A binder for this site must cover exposed hydrocarbon and aromatic groups while accommodating nearby acids and polar backbone, which give up their hydrogen bonds to water when buried. The site, mostly helices and loops, belongs to a glutaredoxin domain-containing protein from unclassified Candidatus Saccharibacteria.

Target sequence: MAKDITIYTTNTCAYCVMVKKWLTAKGKPYQEVNLDETPERAEEAYKISGQLAVPVTVVTKDDDQKEVIIGYNLAKLAPAVS

Starting nanobody: QVQLQESGGGLVQAGGSLRLSCAASGHTSSIKTMGWFRQAPGKEREFVGAILLSAGLTSYADSVKDRFTISRDNAKNTVYLEMNNLKPEDTAVYYCAASRSAFVMHLAPEGWKYWGQGTQVTVSS

This is the structural model for those sequences.
Amino acid sequence: MAKDITIYTTNTCAYCVMVKKWLTAKGKPYQEVNLDETPERAEEAYKISGQLAVPVTVVTKDDDQKEVIIGYNLAKLAPAVS
Amino acid sequence: QVQLQESGGGLVQAGGSLRLSCAASGHTSSIKTMGWFRQAPGKEREFVGAILLSAGLTSYADSVKDRFTISRDNAKNTVYLEMNNLKPEDTAVYYCAASRSAFVMHLAPEGWKYWGQGTQVTVSS
Repeated sequence: MAKDITIYTTNTCAYCVMVKKWLTAKGKPYQEVNLDETPERAEEAYKISGQLAVPVTVVTKDDDQKEVIIGYNLAKLAPAVS
Repeated sequence: QVQLQESGGGLVQAGGSLRLSCAASGHTSSIKTMGWFRQAPGKEREFVGAILLSAGLTSYADSVKDRFTISRDNAKNTVYLEMNNLKPEDTAVYYCAASRSAFVMHLAPEGWKYWGQGTQVTVSS
């Protein structure tokens, strides 16, 4: 069961908008880290995801296990947030 | 306000290597990420790889990882694409791109504000 959801975004990221809309439609609250507003957190996002693309969705489960989903990938997002 | 110029393209035999350069000029202090795209005839422009200039961190498309390497020389405002073990399917016009954002939507060109004119790479069999 998902407890916390964080999404790393930028200002000009259509896939980020699509993931946020999907999470909202599923009733899943999330925190947004906009890397244009907080560029110092870019290395944090890279360490978590191993790459430079947004969106990066990090789902923390009740047991503190984390799942990292890159891009607009509903096949991974849907099970992760269930 | 930022100009990008690619160089180093040409004709090479399959299995060979080439190194492309992209020099940035103008208001380069606003650029956080530079990258490479390519476009084969009749196909859409596709992402090749990117580098975060501040830290040298890189990201690559799956089709080129292990064969292509991106590096930077910040003193020269230049990034490089070292291409090894080239295949005929790597034949394309290679474009340099730059972004004011540290992360980018790597499959979508609208996240990249500045573009070069492109340089042709042709890999013969």

All structures and binding outcomes here are predictions drawn from modelled interfaces, not measurements. Residues are numbered sequentially along each chain, without an antibody scheme.

The first round makes R100K+M105E in CDR3, and the predicted affinity rises. Lys100, like the arginine before it, only grazes target Asp36. Glu105 keeps methionine's contacts with target Cys13, Ala14 and Tyr15 and adds hydrogen bonds to the backbone of the latter two. These begin a helix, where free amide groups probably suit a carboxylate, although neither edit is tested alone. The pair is kept, giving the current lead.

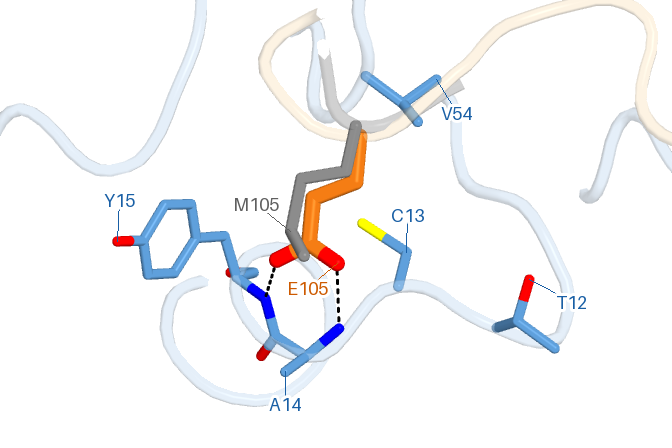
M105E beside target Cys13, Ala14 and Tyr15, with the old side chain gray, the new one orange and target residues blue. Here and below, any dashes link polar atoms that lie close in one sampled model; some don't hold up in repeat predictions, and the text doesn't count them.

The K32G+L107F change seems to hurt predicted binding. Glycine removes CDR1's contact with target Pro39, while CDR3 position 107 finds no steady partner as either residue. Lost packing or a looser loop may be responsible, and the pair is discarded.

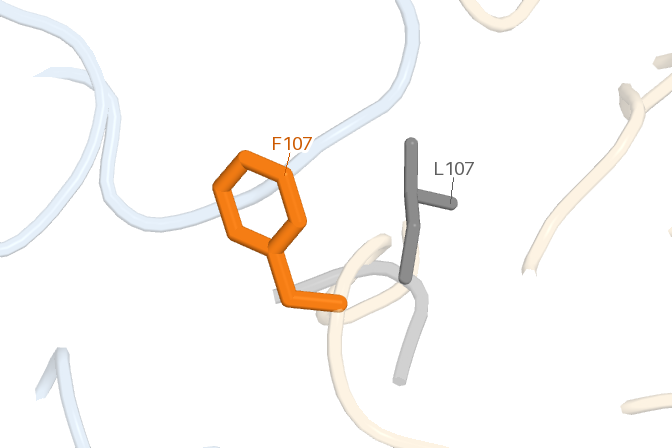
L107F, with the old binder laid onto the new pose and no target residue near enough to draw.

Owing to L52V in CDR2, the modelled complex weakens sharply. Binder Leu52 rests against the target's own Leu52, and the valine variant has no reliable placement. The shorter branch may fail to reach this hydrophobic partner.

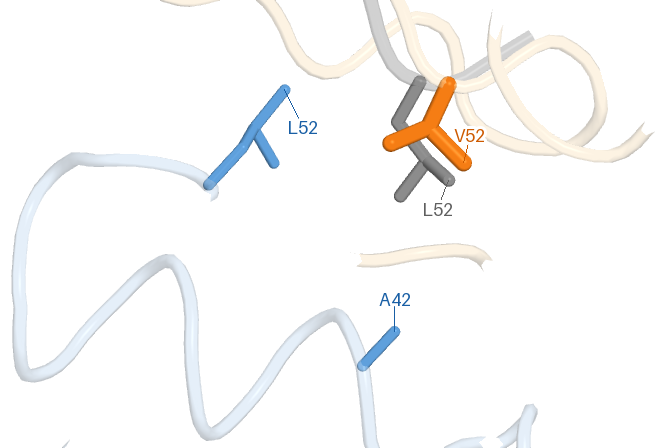
L52V near target Ala42 and Leu52.

If the current lead is edited by L57T+E105Y, it is expected to bind far less strongly. The edits replace both the leucine lying against target Tyr46 and the glutamate bonded to the start of the helix. No dependable structure results, and either loss could be the cause.

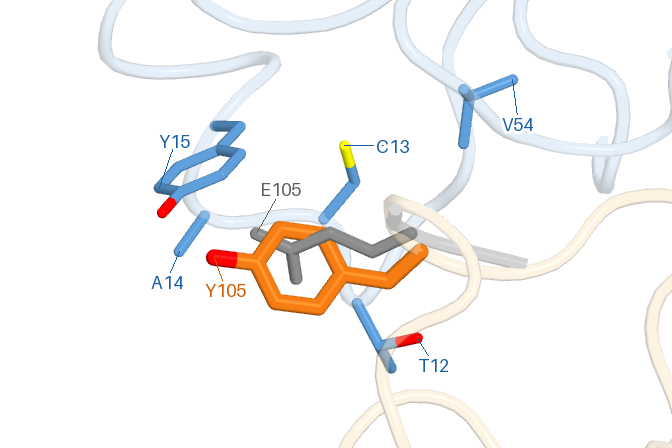
E105Y near target Cys13, Ala14 and Tyr15.

With L52R, the predicted affinity falls steeply. A charged group replaces the hydrocarbon that meets target Leu52, and the binding geometry becomes uncertain. Together with valine, this suggests that the position needs both leucine's reach and its nonpolar character.

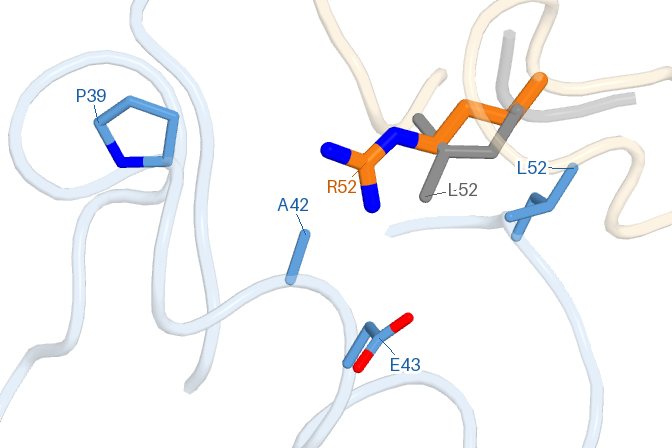
L52R near target Pro39, Ala42, Glu43 and Leu52.

The S101T change in CDR3 seems to hurt badly in the model. Serine's hydrogen bond to target Asp36 gives way to simple packing against Thr10 and Asp36, and binder Phe103 loses target Gln51. A new salt bridge from binder Lys32 to Asp36 does not compensate. The added methyl may shift the loop.

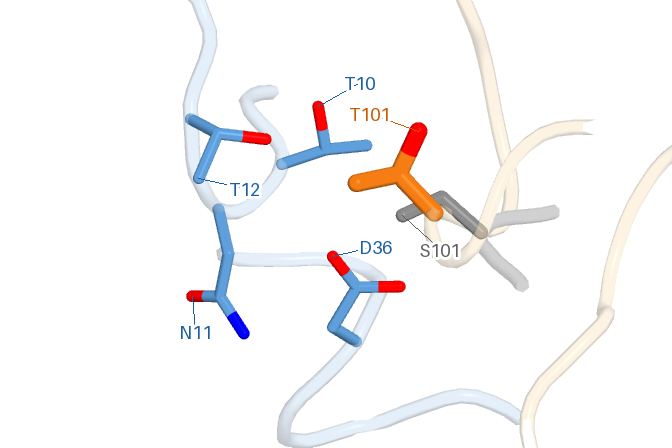
S101T beside target Thr10, Asn11, Thr12 and Asp36.

With F103I in CDR3, the computed complex weakens greatly. Phe103 fills a pocket lined by target Leu35, Ala42, Ala45, Tyr46 and the stretch from Gln51 to Val54. The isoleucine variant cannot be placed with confidence, suggesting that hydrophobicity alone cannot replace the broad, flat ring.

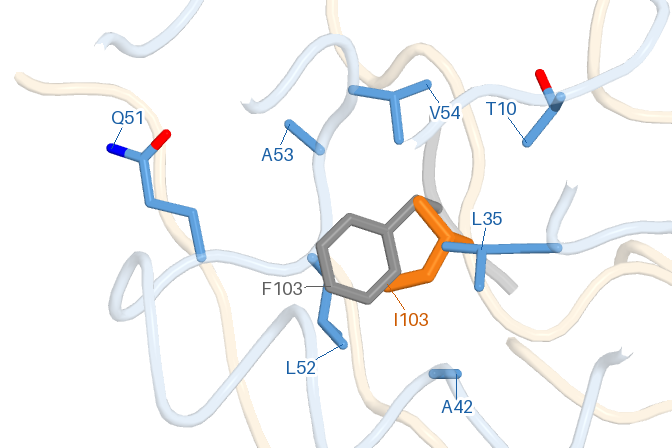
F103I among target Leu35, Ala42, Leu52 and Val54.

Edited by S101H, the binder is predicted to hold the target less strongly. Histidine retains a hydrogen bond to target Asp36, adds one to Thr12 and touches Thr10. These richer contacts do not explain the decline.

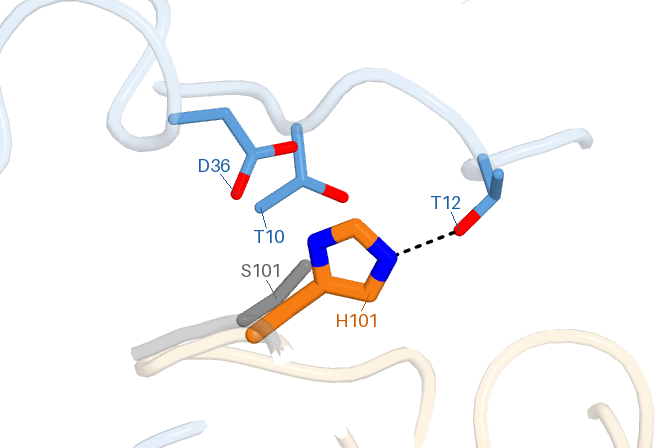
S101H beside target Thr10, Thr12 and Asp36.

With I51Y in CDR2, the computed affinity falls. Both side chains only brush target Leu52, so the contacts offer no explanation. The larger ring may disturb the nanobody's own packing.

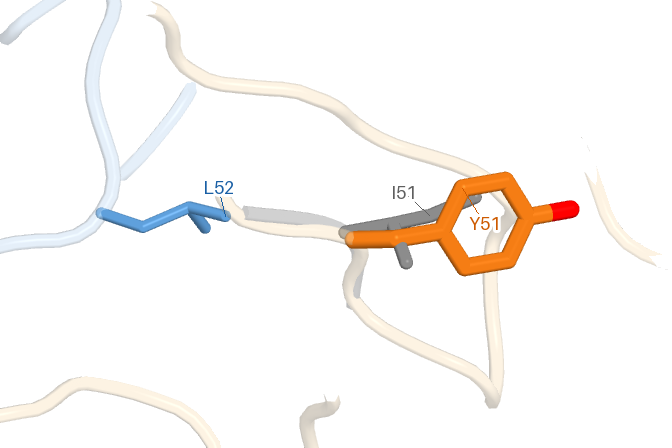
I51Y near target Leu52.

The A55R+L107Y change seems to hurt predicted binding severely. In CDR2, Arg55 adds a salt bridge to target Glu43, which alanine simply touches. Tyr107, unlike leucine, settles on target Leu52 and Ala53 and hydrogen bonds to the Leu52 backbone. However, binder Ser59 and Phe103 both lose target Gln51, so the additions may come at the expense of the existing fit.

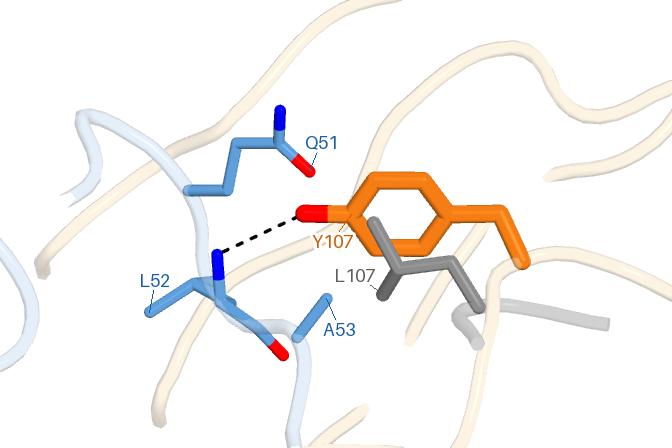
L107Y beside target Gln51, Leu52 and Ala53.

Owing to S59H+F103Y, the modelled complex weakens markedly. In CDR2, His59 keeps target Gln51 but trades Leu52 for a hydrogen bond to the Gly50 backbone. Tyr103 stays in the pocket, bonding to the backbone of target Ala42 and Tyr46 but losing Gln51. A buried hydroxyl may cost more than its bonds repay, though the histidine could also be at fault.

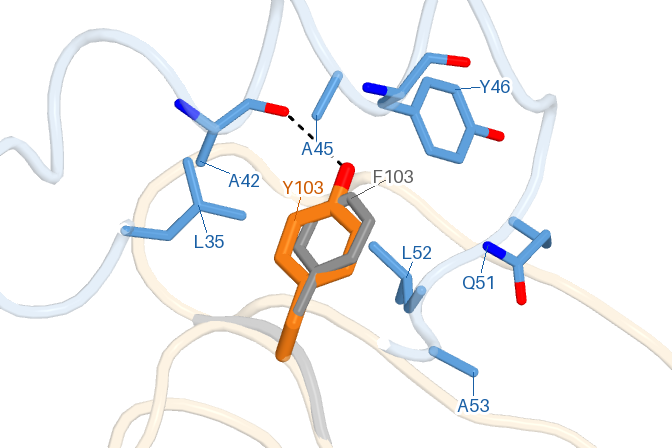
F103Y among target Leu35, Ala42, Ala45 and Tyr46.

If the current lead takes S101P, it is expected to bind much less strongly. Proline has no hydroxyl to offer target Asp36 and only skims it, Thr10 and Thr12, while binder Phe103 again loses target Gln51. Proline and threonine both restrict the backbone, which may be why they cost more here than the larger histidine.

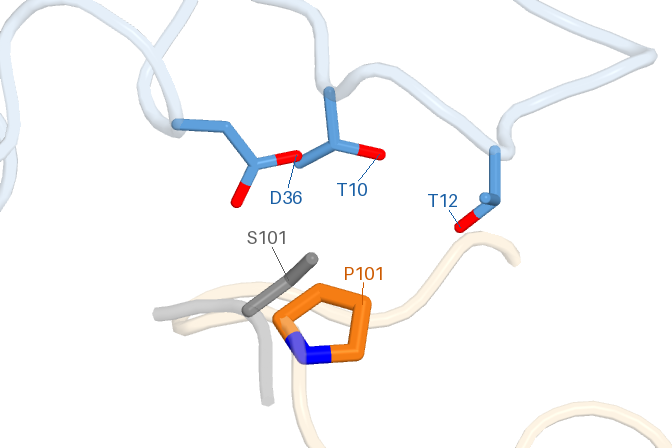
S101P near target Thr10, Thr12 and Asp36.

With V104I in CDR3, the predicted affinity drops. Either residue pairs its backbone with that of target Leu52 and Val54. The extra carbon gains no contact, and the unchanged hydrogen bonds leave the loss unexplained.

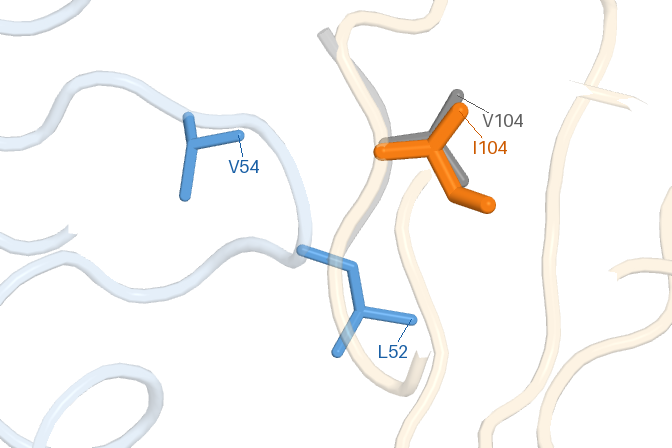
V104I beside target Leu52 and Val54.

The A102P change in CDR3 seems to help predicted binding. Alanine hardly reaches target Ala42 and Leu52, whereas proline nestles against Leu35, Pro39 and Ala42. Its ring probably covers the nonpolar rim of the pocket and may steady the loop next to binder Phe103. This design becomes the current lead.

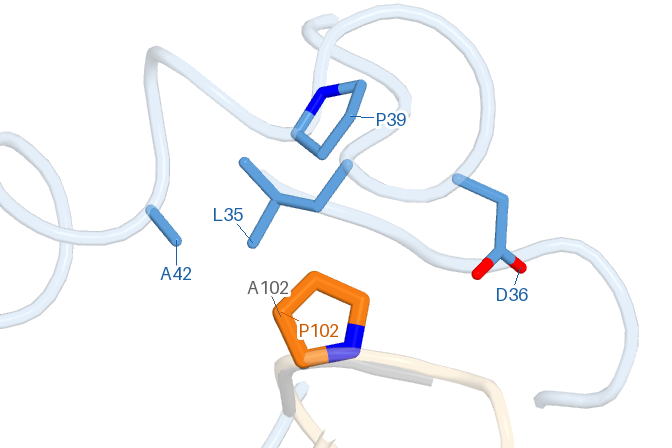
A102P beside target Leu35, Asp36, Pro39 and Ala42.

Owing to S101A+F103P, the computed complex weakens drastically. The edits remove both the hydroxyl that bonds to target Asp36 and the aromatic ring in the pocket. No trustworthy arrangement emerges, and the two effects cannot be separated.

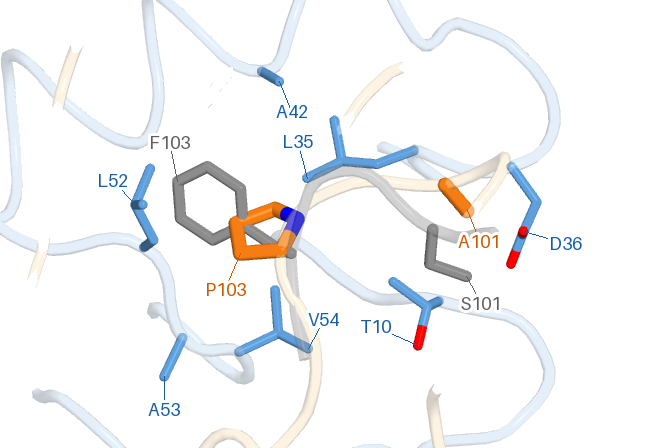
S101A+F103P near target Leu35, Asp36, Ala42 and Leu52.

Given V104H, the binder is predicted to attach less strongly. The backbone bonds to target Leu52 and Val54 persist, and binder Lys32 and Ser59 pick up target Pro39 and Leu52, respectively. The contacts do not account for the result, but histidine, like isoleucine, may be too large here.

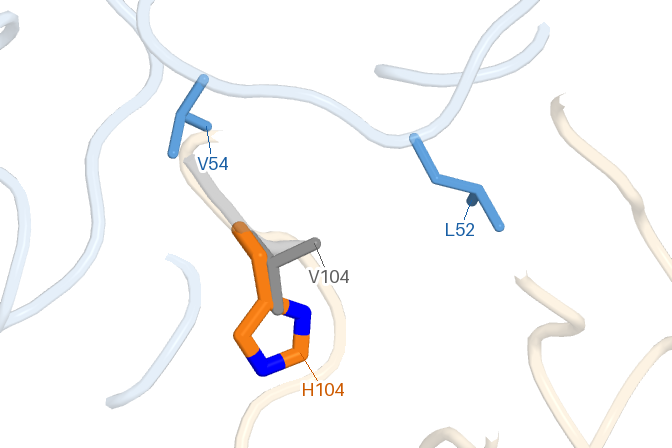
V104H beside target Leu52 and Val54.

With E105F, the modelled affinity falls sharply. Phenylalanine still covers target Cys13, Ala14 and Tyr15 but forfeits the hydrogen bonds to their backbone. Binder Ser59 gains target Leu52, and binder Leu107 replaces His106 against target Ala53. This single edit supports the inference that the start of the helix favors a carboxylate over a ring.

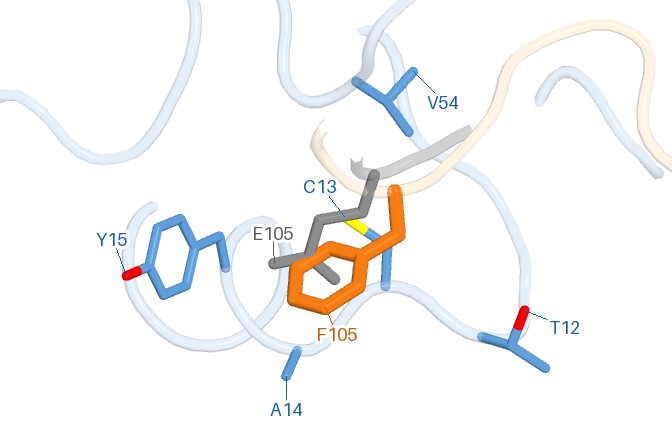
E105F beside target Cys13, Ala14 and Tyr15.

The H106L change in CDR3 seems to help in the model. Histidine leans on target Ala53, whereas leucine lies against Tyr15 and forms a backbone hydrogen bond with Val54. Binder Leu107 now reaches target Leu52 and Ala53, and binder Ser59 also meets that leucine. The loop appears to seat more closely, and the edit joins the current lead.

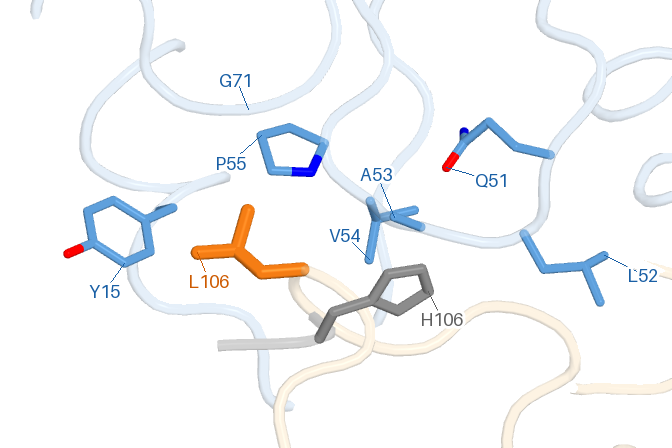
H106L among target Tyr15, Ala53, Val54 and Pro55.

Owing to V104W, the predicted complex weakens greatly. Tryptophan keeps the backbone bonds and spreads over target Leu52 and Ala53, but binder Leu107 loses both, and binder Leu106 shifts from target Tyr15 to Ala53. The largest residue tried here costs most, probably by displacing its neighbors.

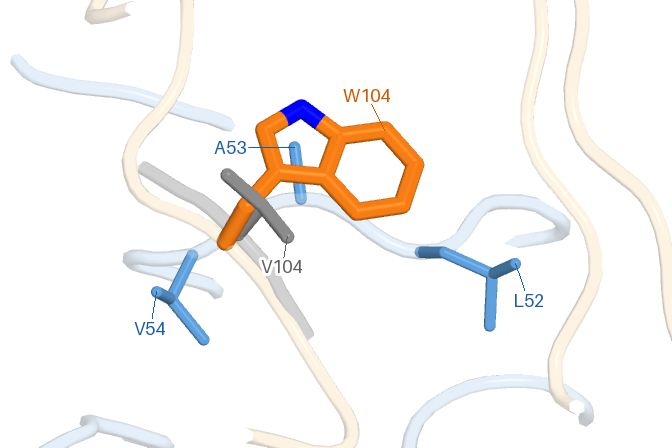
V104W beside target Leu52, Ala53 and Val54.

The best design overall carries R100K+M105E+A102P+H106L. It is predicted to bind far better than the starting nanobody, with a confidently modelled interface.

Final sequence: QVQLQESGGGLVQAGGSLRLSCAASGHTSSIKTMGWFRQAPGKEREFVGAILLSAGLTSYADSVKDRFTISRDNAKNTVYLEMNNLKPEDTAVYYCAASKSPFVELLAPEGWKYWGQGTQVTVSS

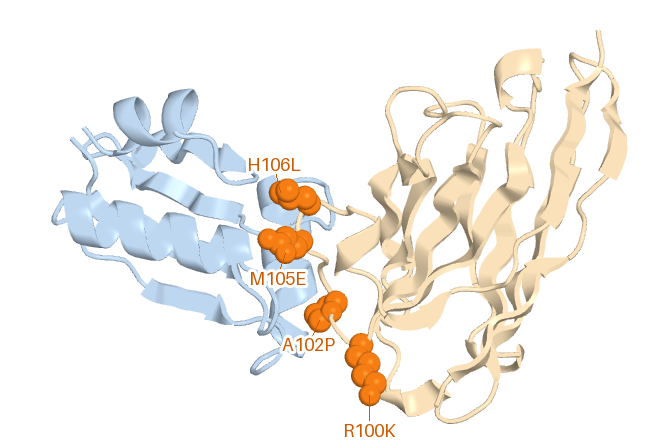
The final complex, with the target pale blue, the binder pale orange and side chains that differ from the start as orange spheres.

The predictions favor a binder whose CDR3 sets Phe103 in the target's pocket, with nonpolar Pro102 at the rim and Leu106 against target Tyr15. A compact Val104 suits the backbone pairing with target Leu52 and Val54. The favored polar groups have specific partners: the Ser101 hydroxyl meets target Asp36, and the Glu105 carboxylate meets the backbone of target Ala14 and Tyr15. In CDR2, leucine is preferred at position 52 against target Leu52, while Leu57, never edited alone, covers target Tyr46.

The predictions disfavor replacing the binder's Phe103 or Ser101, enlarging Val104, putting an aromatic ring at position 105 or tyrosine at 51, and shortening or charging Leu52. Extra hydrogen bonds and salt bridges are no assurance of improvement here, particularly when they come with a loss of packing around Phe103.